Substitutions in a minibinder against a Knr4/Smi1-like protein

The target is a Knr4/Smi1-like domain-containing protein from Enterobacterales.

Target sequence: MKKLAQQVAAQGADIRPAKENEITTAEKVLRMQFSPEYKAYLSEFGLIAFGATEINGLGVPATSHLNILSAIEPLREGKDYPPQAVPLCDIGDGYYYLYDNRQHKILTWSMINGVVETSEEKLEAFLLRIIFDVES

Starting binder sequence: SKEELRKLRERLHELRGQQPQALIDIIKAMDAIKAGDKEAEEKLKELMKEEMKINKEYFETMKKVER

Folding the sequences together gives this model.
Amino acid sequence: MKKLAQQVAAQGADIRPAKENEITTAEKVLRMQFSPEYKAYLSEFGLIAFGATEINGLGVPATSHLNILSAIEPLREGKDYPPQAVPLCDIGDGYYYLYDNRQHKILTWSMINGVVETSEEKLEAFLLRIIFDVES
Amino acid sequence: SKEELRKLRERLHELRGQQPQALIDIIKAMDAIKAGDKEAEEKLKELMKEEMKINKEYFETMKKVER
Repeated sequence: MKKLAQQVAAQGADIRPAKENEITTAEKVLRMQFSPEYKAYLSEFGLIAFGATEINGLGVPATSHLNILSAIEPLREGKDYPPQAVPLCDIGDGYYYLYDNRQHKILTWSMINGVVETSEEKLEAFLLRIIFDVES
Repeated sequence: SKEELRKLRERLHELRGQQPQALIDIIKAMDAIKAGDKEAEEKLKELMKEEMKINKEYFETMKKVER
């Protein structure tokens, strides 16, 4: 994720890179297998916070609203929550971007309506666009 | 119930607005611990409790709006 790392450094976004044991512990707790793409995000960034944009991940206390261990719990009670998906971003009004580790896809998901959109965009390109308004 | 729904949506907006500051406070405490501030460990515990309360209320309120 070289382009994303360059923007994070250039713009001064907050990151908390996750260690390997934190990642494997999260997989065990969540009963998931993270994709190589999502593990790379967690390892290099952990989470990303920039202005009002906050991207879920690891590297902060497990009880934090951005930590996927905490953020996922109430979402799993929503409509048809995808079993291998993790939250990426709270869009508001019960809408979320999720990363689906099974499909390697980004989902727009609603607590009430379930999945309303699916994207083939790579995680790096998606994050560049929504955090920094950068097209790749 | 129209008035109740409006109050619930206002509360959701208020709680969501508190989440970024709660995170910033936690990050600052974590950095202070790295820098050797002994008192920051206890402050971090208090900040984590407050964020948990905000987050819990946020999702409890969202469930009420869903109905």

All structures and binding outcomes here are computed, not measured.

1. True or false: serine in place of the binder's Gln19, with aspartate in place of Leu23, changes predicted binding very little? True, and the starting design remains the baseline. In the binder's first helix, Gln19 rests against target His65, which serine only grazes. Asp23 keeps leucine's contacts with target His65 and Leu66 and adds a hydrogen bond to His65, but brings its negative charge near target Glu54. Gains and costs may cancel.

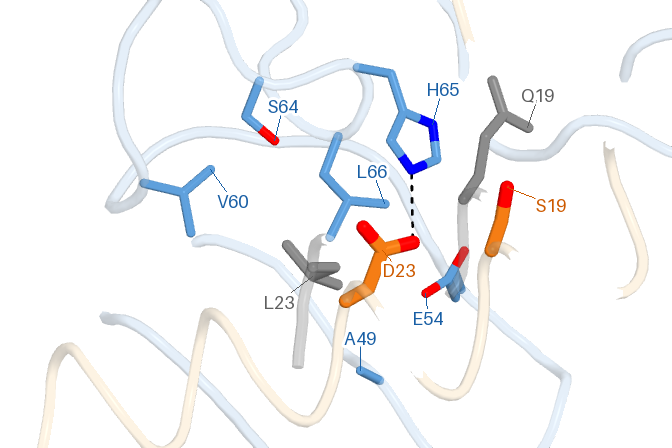
Ser19 and Asp23 near target Glu54, His65 and Leu66, with old side chains gray, new ones orange and target residues blue. Each close-up shows one of several predicted models, with close polar atoms joined by dashes; the text goes by what most predictions agree on, which may be fewer bonds.

2. Does threonine in place of Asp31, with aspartate in place of Glu51, favour binding or disfavour it? The pair is predicted to disfavour it. In the baseline, Asp31 forms a salt bridge with target Arg16, while Glu51, in the second helix, hydrogen-bonds to target Ser64 and His65. The variant cannot be placed reliably on the target. Threonine lacks the charge and aspartate may lack the reach, but their effects are not separated here.

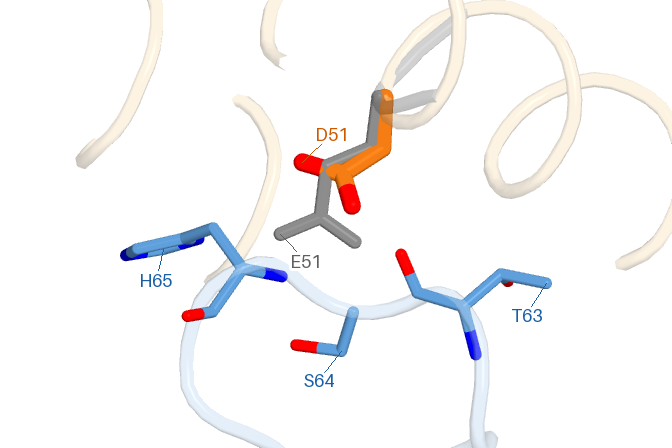
Aspartate in place of Glu51, overlaid on the baseline pose beside target Thr63, Ser64 and His65.

3. What does arginine in place of Glu51 do to affinity? Predicted affinity decreases. No dependable bound arrangement emerges, so the explanation rests on what is removed. Glutamate accepts hydrogen bonds from the target's Ser64 and His65 loop, and arginine, a longer, positively charged donor, is probably a poor stand-in.

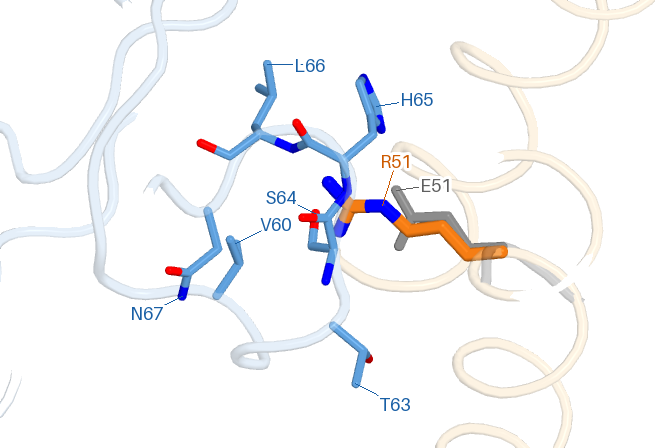
Arginine in place of Glu51, overlaid on the baseline pose near target Ser64, His65 and Leu66.

4. Suppose you need a binder at least as good as the baseline: does phenylalanine in place of Glu51 clear that bar? No, its predicted binding falls short. Its position on the target is again uncertain. The ring offers a surface for packing but cannot reproduce glutamate's hydrogen bonds, which suggests that bulk alone does not satisfy this loop.

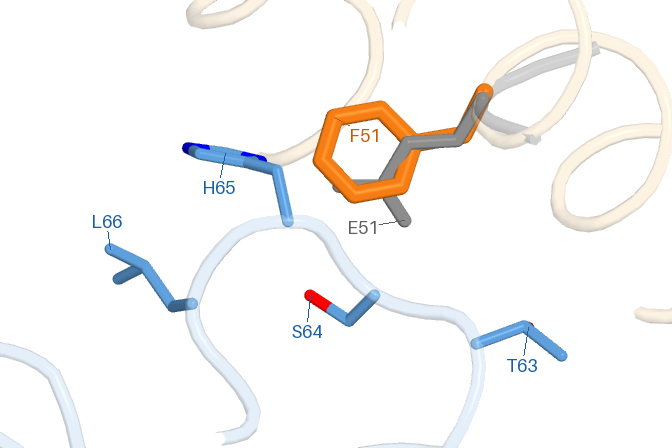
Phenylalanine in place of Glu51, overlaid on the baseline pose near target Ser64 and His65.

5. True or false: arginine in place of Gln19 makes little difference? False; predicted binding improves, and this variant becomes the baseline. Arginine lies against target His65 as glutamine does, and also forms a salt bridge with target Asp90. Its length and positive charge seem to let it serve both partners. Nearby, binder Arg16 gains contact with target Ile91.

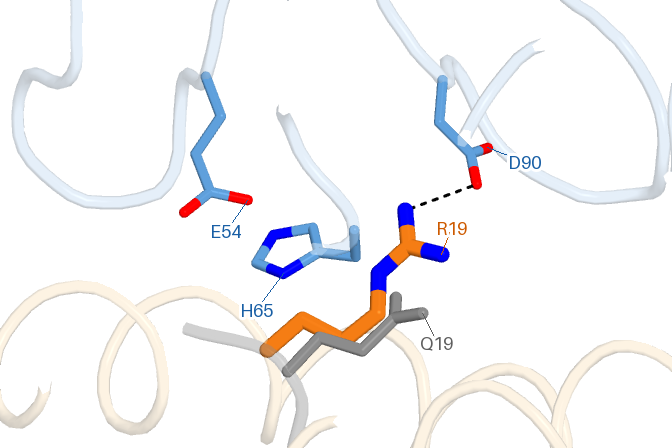
Arginine in place of Gln19, with target Glu54, His65 and Asp90.

6. Does histidine in place of Pro20 help binding or hinder it? It helps greatly in the prediction, and is carried forward. Proline, in the first helix, touches target Ala52 and Glu54, but its side chain cannot form hydrogen bonds. Histidine retains that packing while hydrogen-bonding to target Glu54 and the backbone of Gly51. These bonds plausibly explain the gain, despite some packing lost elsewhere.

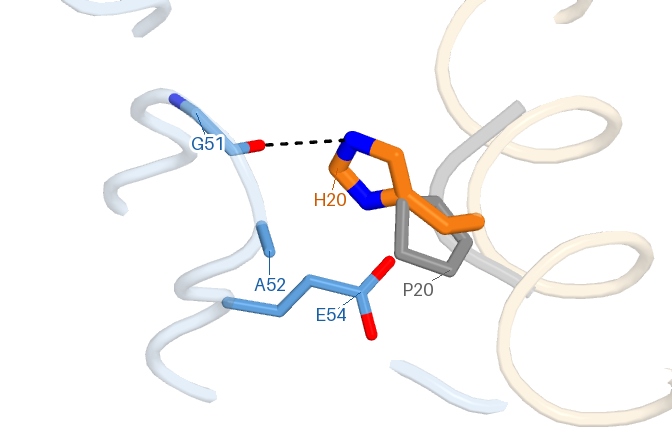
Histidine in place of Pro20, with target Gly51, Ala52 and Glu54.

7. How does histidine in place of Tyr58 affect affinity? Computed affinity drops sharply. From the second helix, tyrosine hydrogen-bonds to Asp90 on a target strand and packs against it. The shorter histidine scarcely reaches that residue, so the position appears to need a donor with tyrosine's length.

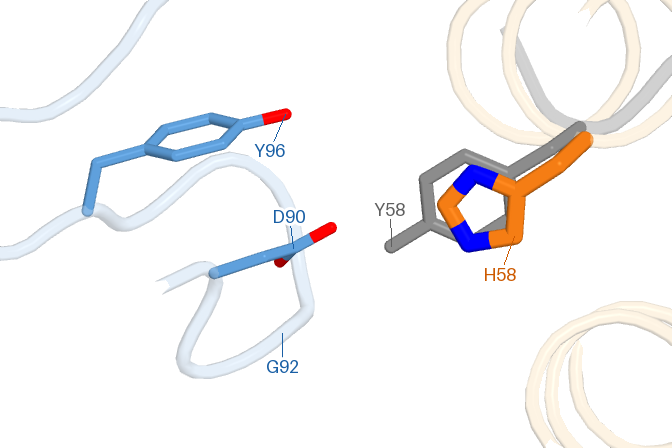
Histidine in place of Tyr58, with target Asp90, Gly92 and Tyr96.

8. Is a binder with arginine in place of His20 at least as good as the baseline? Yes, it roughly matches it in predicted binding, though His20 stays. Arginine preserves the hydrogen bond to the target's Gly51 backbone, adds another to the Thr53 backbone and forms a salt bridge with Glu54, while losing contact with Ala52. Either side chain apparently suffices to engage both the backbone and the acidic group.

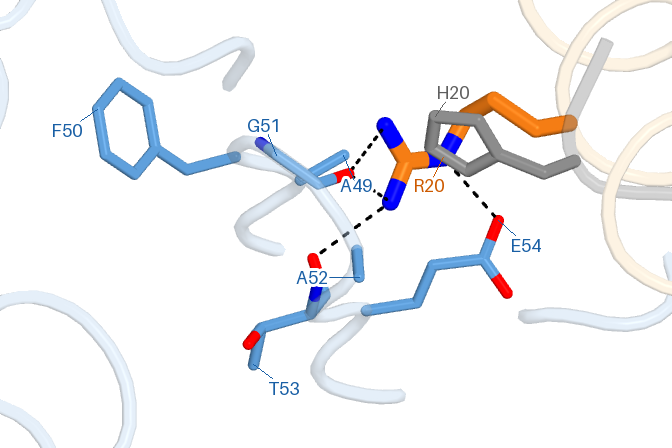
Arginine in place of His20, with target Gly51, Ala52, Thr53 and Glu54.

9. True or false: tyrosine in place of Glu51, with leucine in place of Glu66, leaves binding much as it is? False; modelled binding deteriorates severely. Tyrosine lies along the target loop and still bonds to the His65 backbone, but glutamate's other hydrogen bonds to Ser64 and His65 disappear. Near the binder's end, the new leucine keeps contact with target Ile112 and adds Met111. The earlier variants make position 51 the likelier cause, without clearing the leucine.

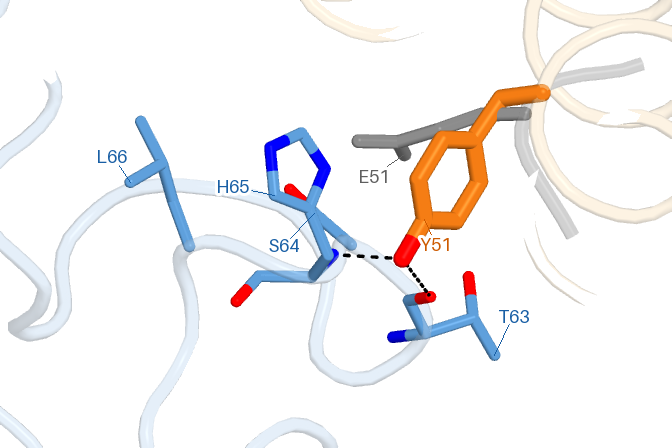
Tyrosine in place of Glu51, with target Thr63, Ser64 and His65.

10. Does histidine in place of Asp31 favour binding or disfavour it? Neither, the prediction suggests, so Asp31 stays. The salt bridge with target Arg16 gives way to a glancing contact, while binder Met30 gains packing against that arginine. This bridge seems dispensable, which points suspicion in the second variant toward position 51, although threonine need not behave like histidine.

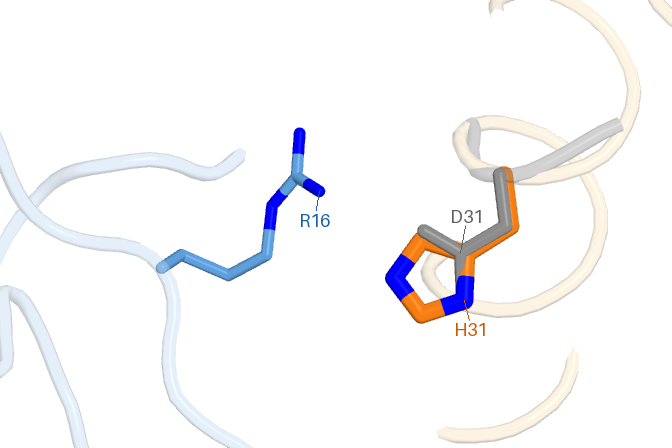
Histidine in place of Asp31, beside target Arg16.

11. What happens to affinity with histidine in place of Glu51 and tryptophan in place of Phe59? Predicted affinity falls steeply. Histidine maintains hydrogen bonding to target His65 but not to Ser64. Phe59 touches Pro74 on a target helix, and tryptophan extends that contact to Leu75, Tyr96 and Met111. Broader packing thus guarantees nothing: the missing bond, the larger ring or both could be responsible.

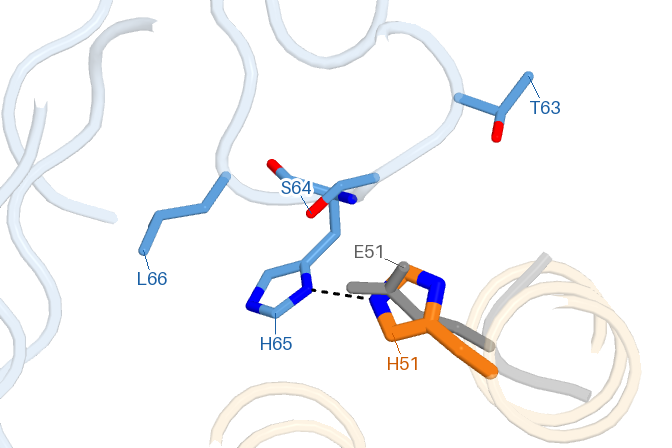
Histidine in place of Glu51, with target Ser64, His65 and Leu66.

12. If you need to equal the baseline or beat it, will lysine in place of Ile27 do? No, it is predicted to fall far short. Ile27, in the first helix, packs against target Arg16 and shares a backbone hydrogen bond with it. The variant yields no trustworthy placement, but a positive charge beside that arginine would plausibly be repelled.

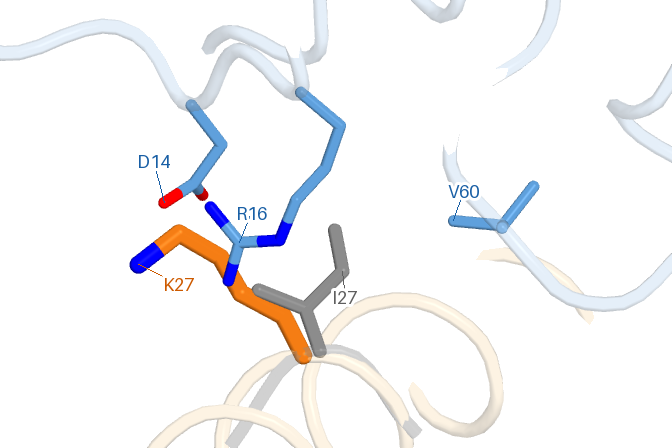
Lysine in place of Ile27, overlaid on the baseline pose near target Asp14, Arg16 and Val60.

13. True or false: aspartate in place of Lys34, with leucine in place of Met62, hardly alters binding? False; computed binding improves, and both substitutions enter the baseline. Lys34 has no stable partner in the preceding baseline, whereas aspartate forms a salt bridge with target Arg16. In the second helix, leucine keeps methionine's contact with target Gly94 and adds Asp93. Matching the arginine's charge is an appealing explanation, but neither substitution is tested alone.

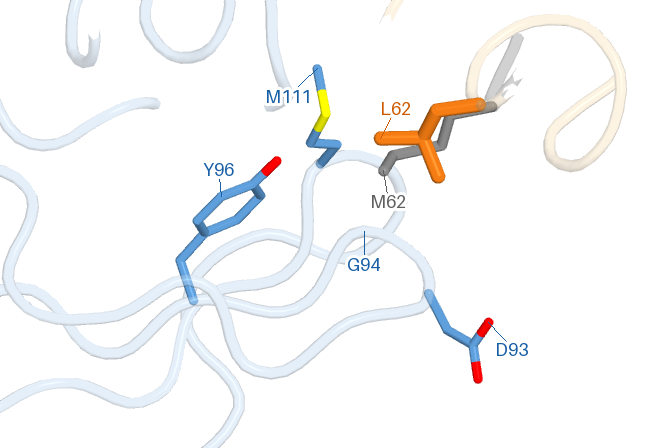
Leucine in place of Met62, with target Asp93, Gly94, Tyr96 and Met111.

14. Does tyrosine in place of Arg19 strengthen binding or weaken it? It is predicted to weaken it greatly. Tyrosine still leans on target His65, but cannot form the salt bridge with Asp90. Glutamine, arginine and tyrosine all supply that packing, so arginine's advantage probably lies in its charge.

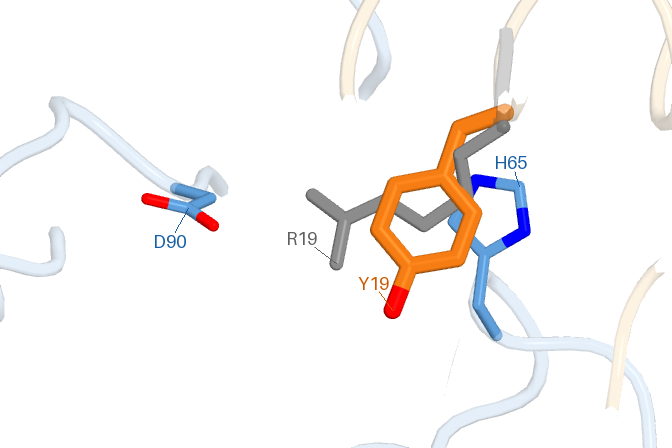
Tyrosine in place of Arg19, with target His65 and Asp90.

15. What is the effect on affinity of serine in place of the binder's Arg16? None is discernible in the prediction, and the arginine is retained. It packs against target Asp90, forms a salt bridge with it and hydrogen-bonds to its backbone, whereas serine makes no lasting contact. The contacts do not explain why this loss costs so little, though binder Arg19 and Tyr58 may engage Asp90 well enough.

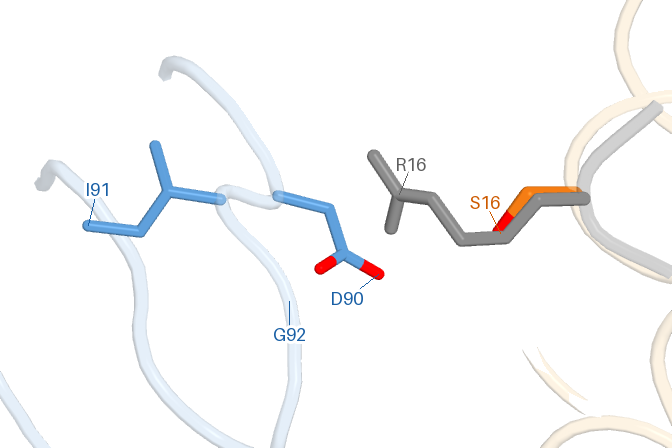
Serine in place of binder Arg16, with target Asp90, Ile91 and Gly92.

16. Does a binder with alanine in place of Leu23 and methionine in place of Glu51 measure up to the baseline? No, its expected binding is far weaker. Leucine spans target Glu54, His65 and Leu66, while alanine reaches only Leu66. Methionine touches target His65 but makes none of glutamate's hydrogen bonds. Either loss could contribute.

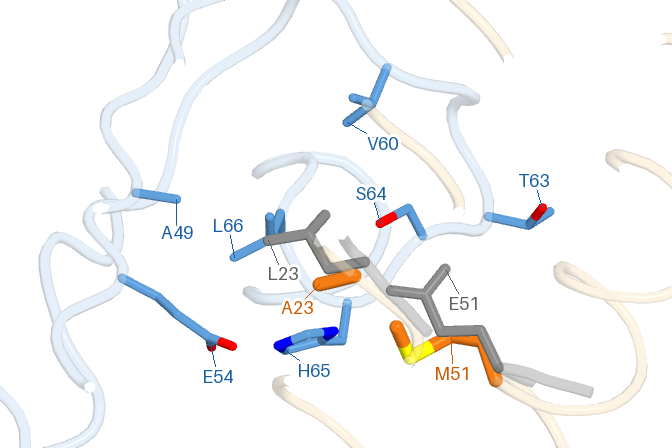
Alanine in place of Leu23 and methionine in place of Glu51, with target Glu54, Ser64, His65 and Leu66.

The best design overall is the thirteenth variant, which carries Arg19, His20, Asp34 and Leu62. Its interface is confidently modelled, and it is predicted to bind far better than the start.

Final binder sequence: SKEELRKLRERLHELRGQRHQALIDIIKAMDAIDAGDKEAEEKLKELMKEEMKINKEYFETLKKVER

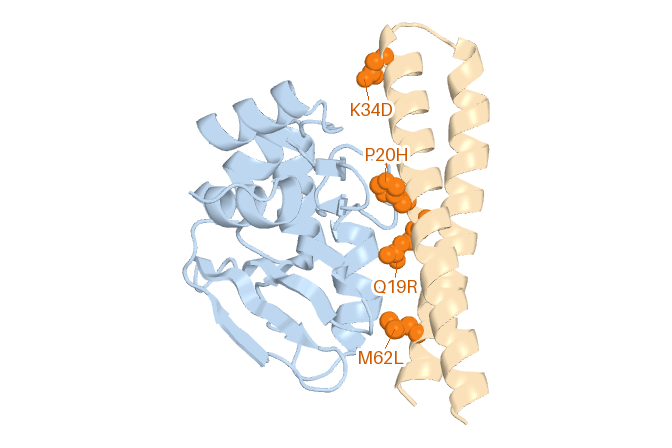
The final complex, with the target pale blue, the binder pale orange and side chains that differ from the start as orange spheres.

The predictions favour a binder that meets the target's polar groups with side chains of suitable reach and charge. Target Asp90 is best served by arginine at binder position 19 and tyrosine at 58. Target Gly51 and Glu54 suit a hydrogen-bond donor at 20, either histidine or arginine. The target's Ser64 and His65 loop prefers glutamate at 51, since every variant replacing it fares worse, alone or in a pair. Beside target Arg16, the predictions favour isoleucine at 27, and aspartate at 34 is supported jointly with leucine at 62, which lies against target Asp93 and Gly94.

Binder Leu23, Ile26, Met30, Met48, Met52 and Phe59 supply nonpolar packing, though their individual importance is untested. Binder positions 16 and 31 each tolerate a substitution that removes a salt bridge. The predictions argue against lysine at 27, against losing the charge at 19 or the reach at 58, and against trading glutamate's hydrogen bonds at 51 for bulk.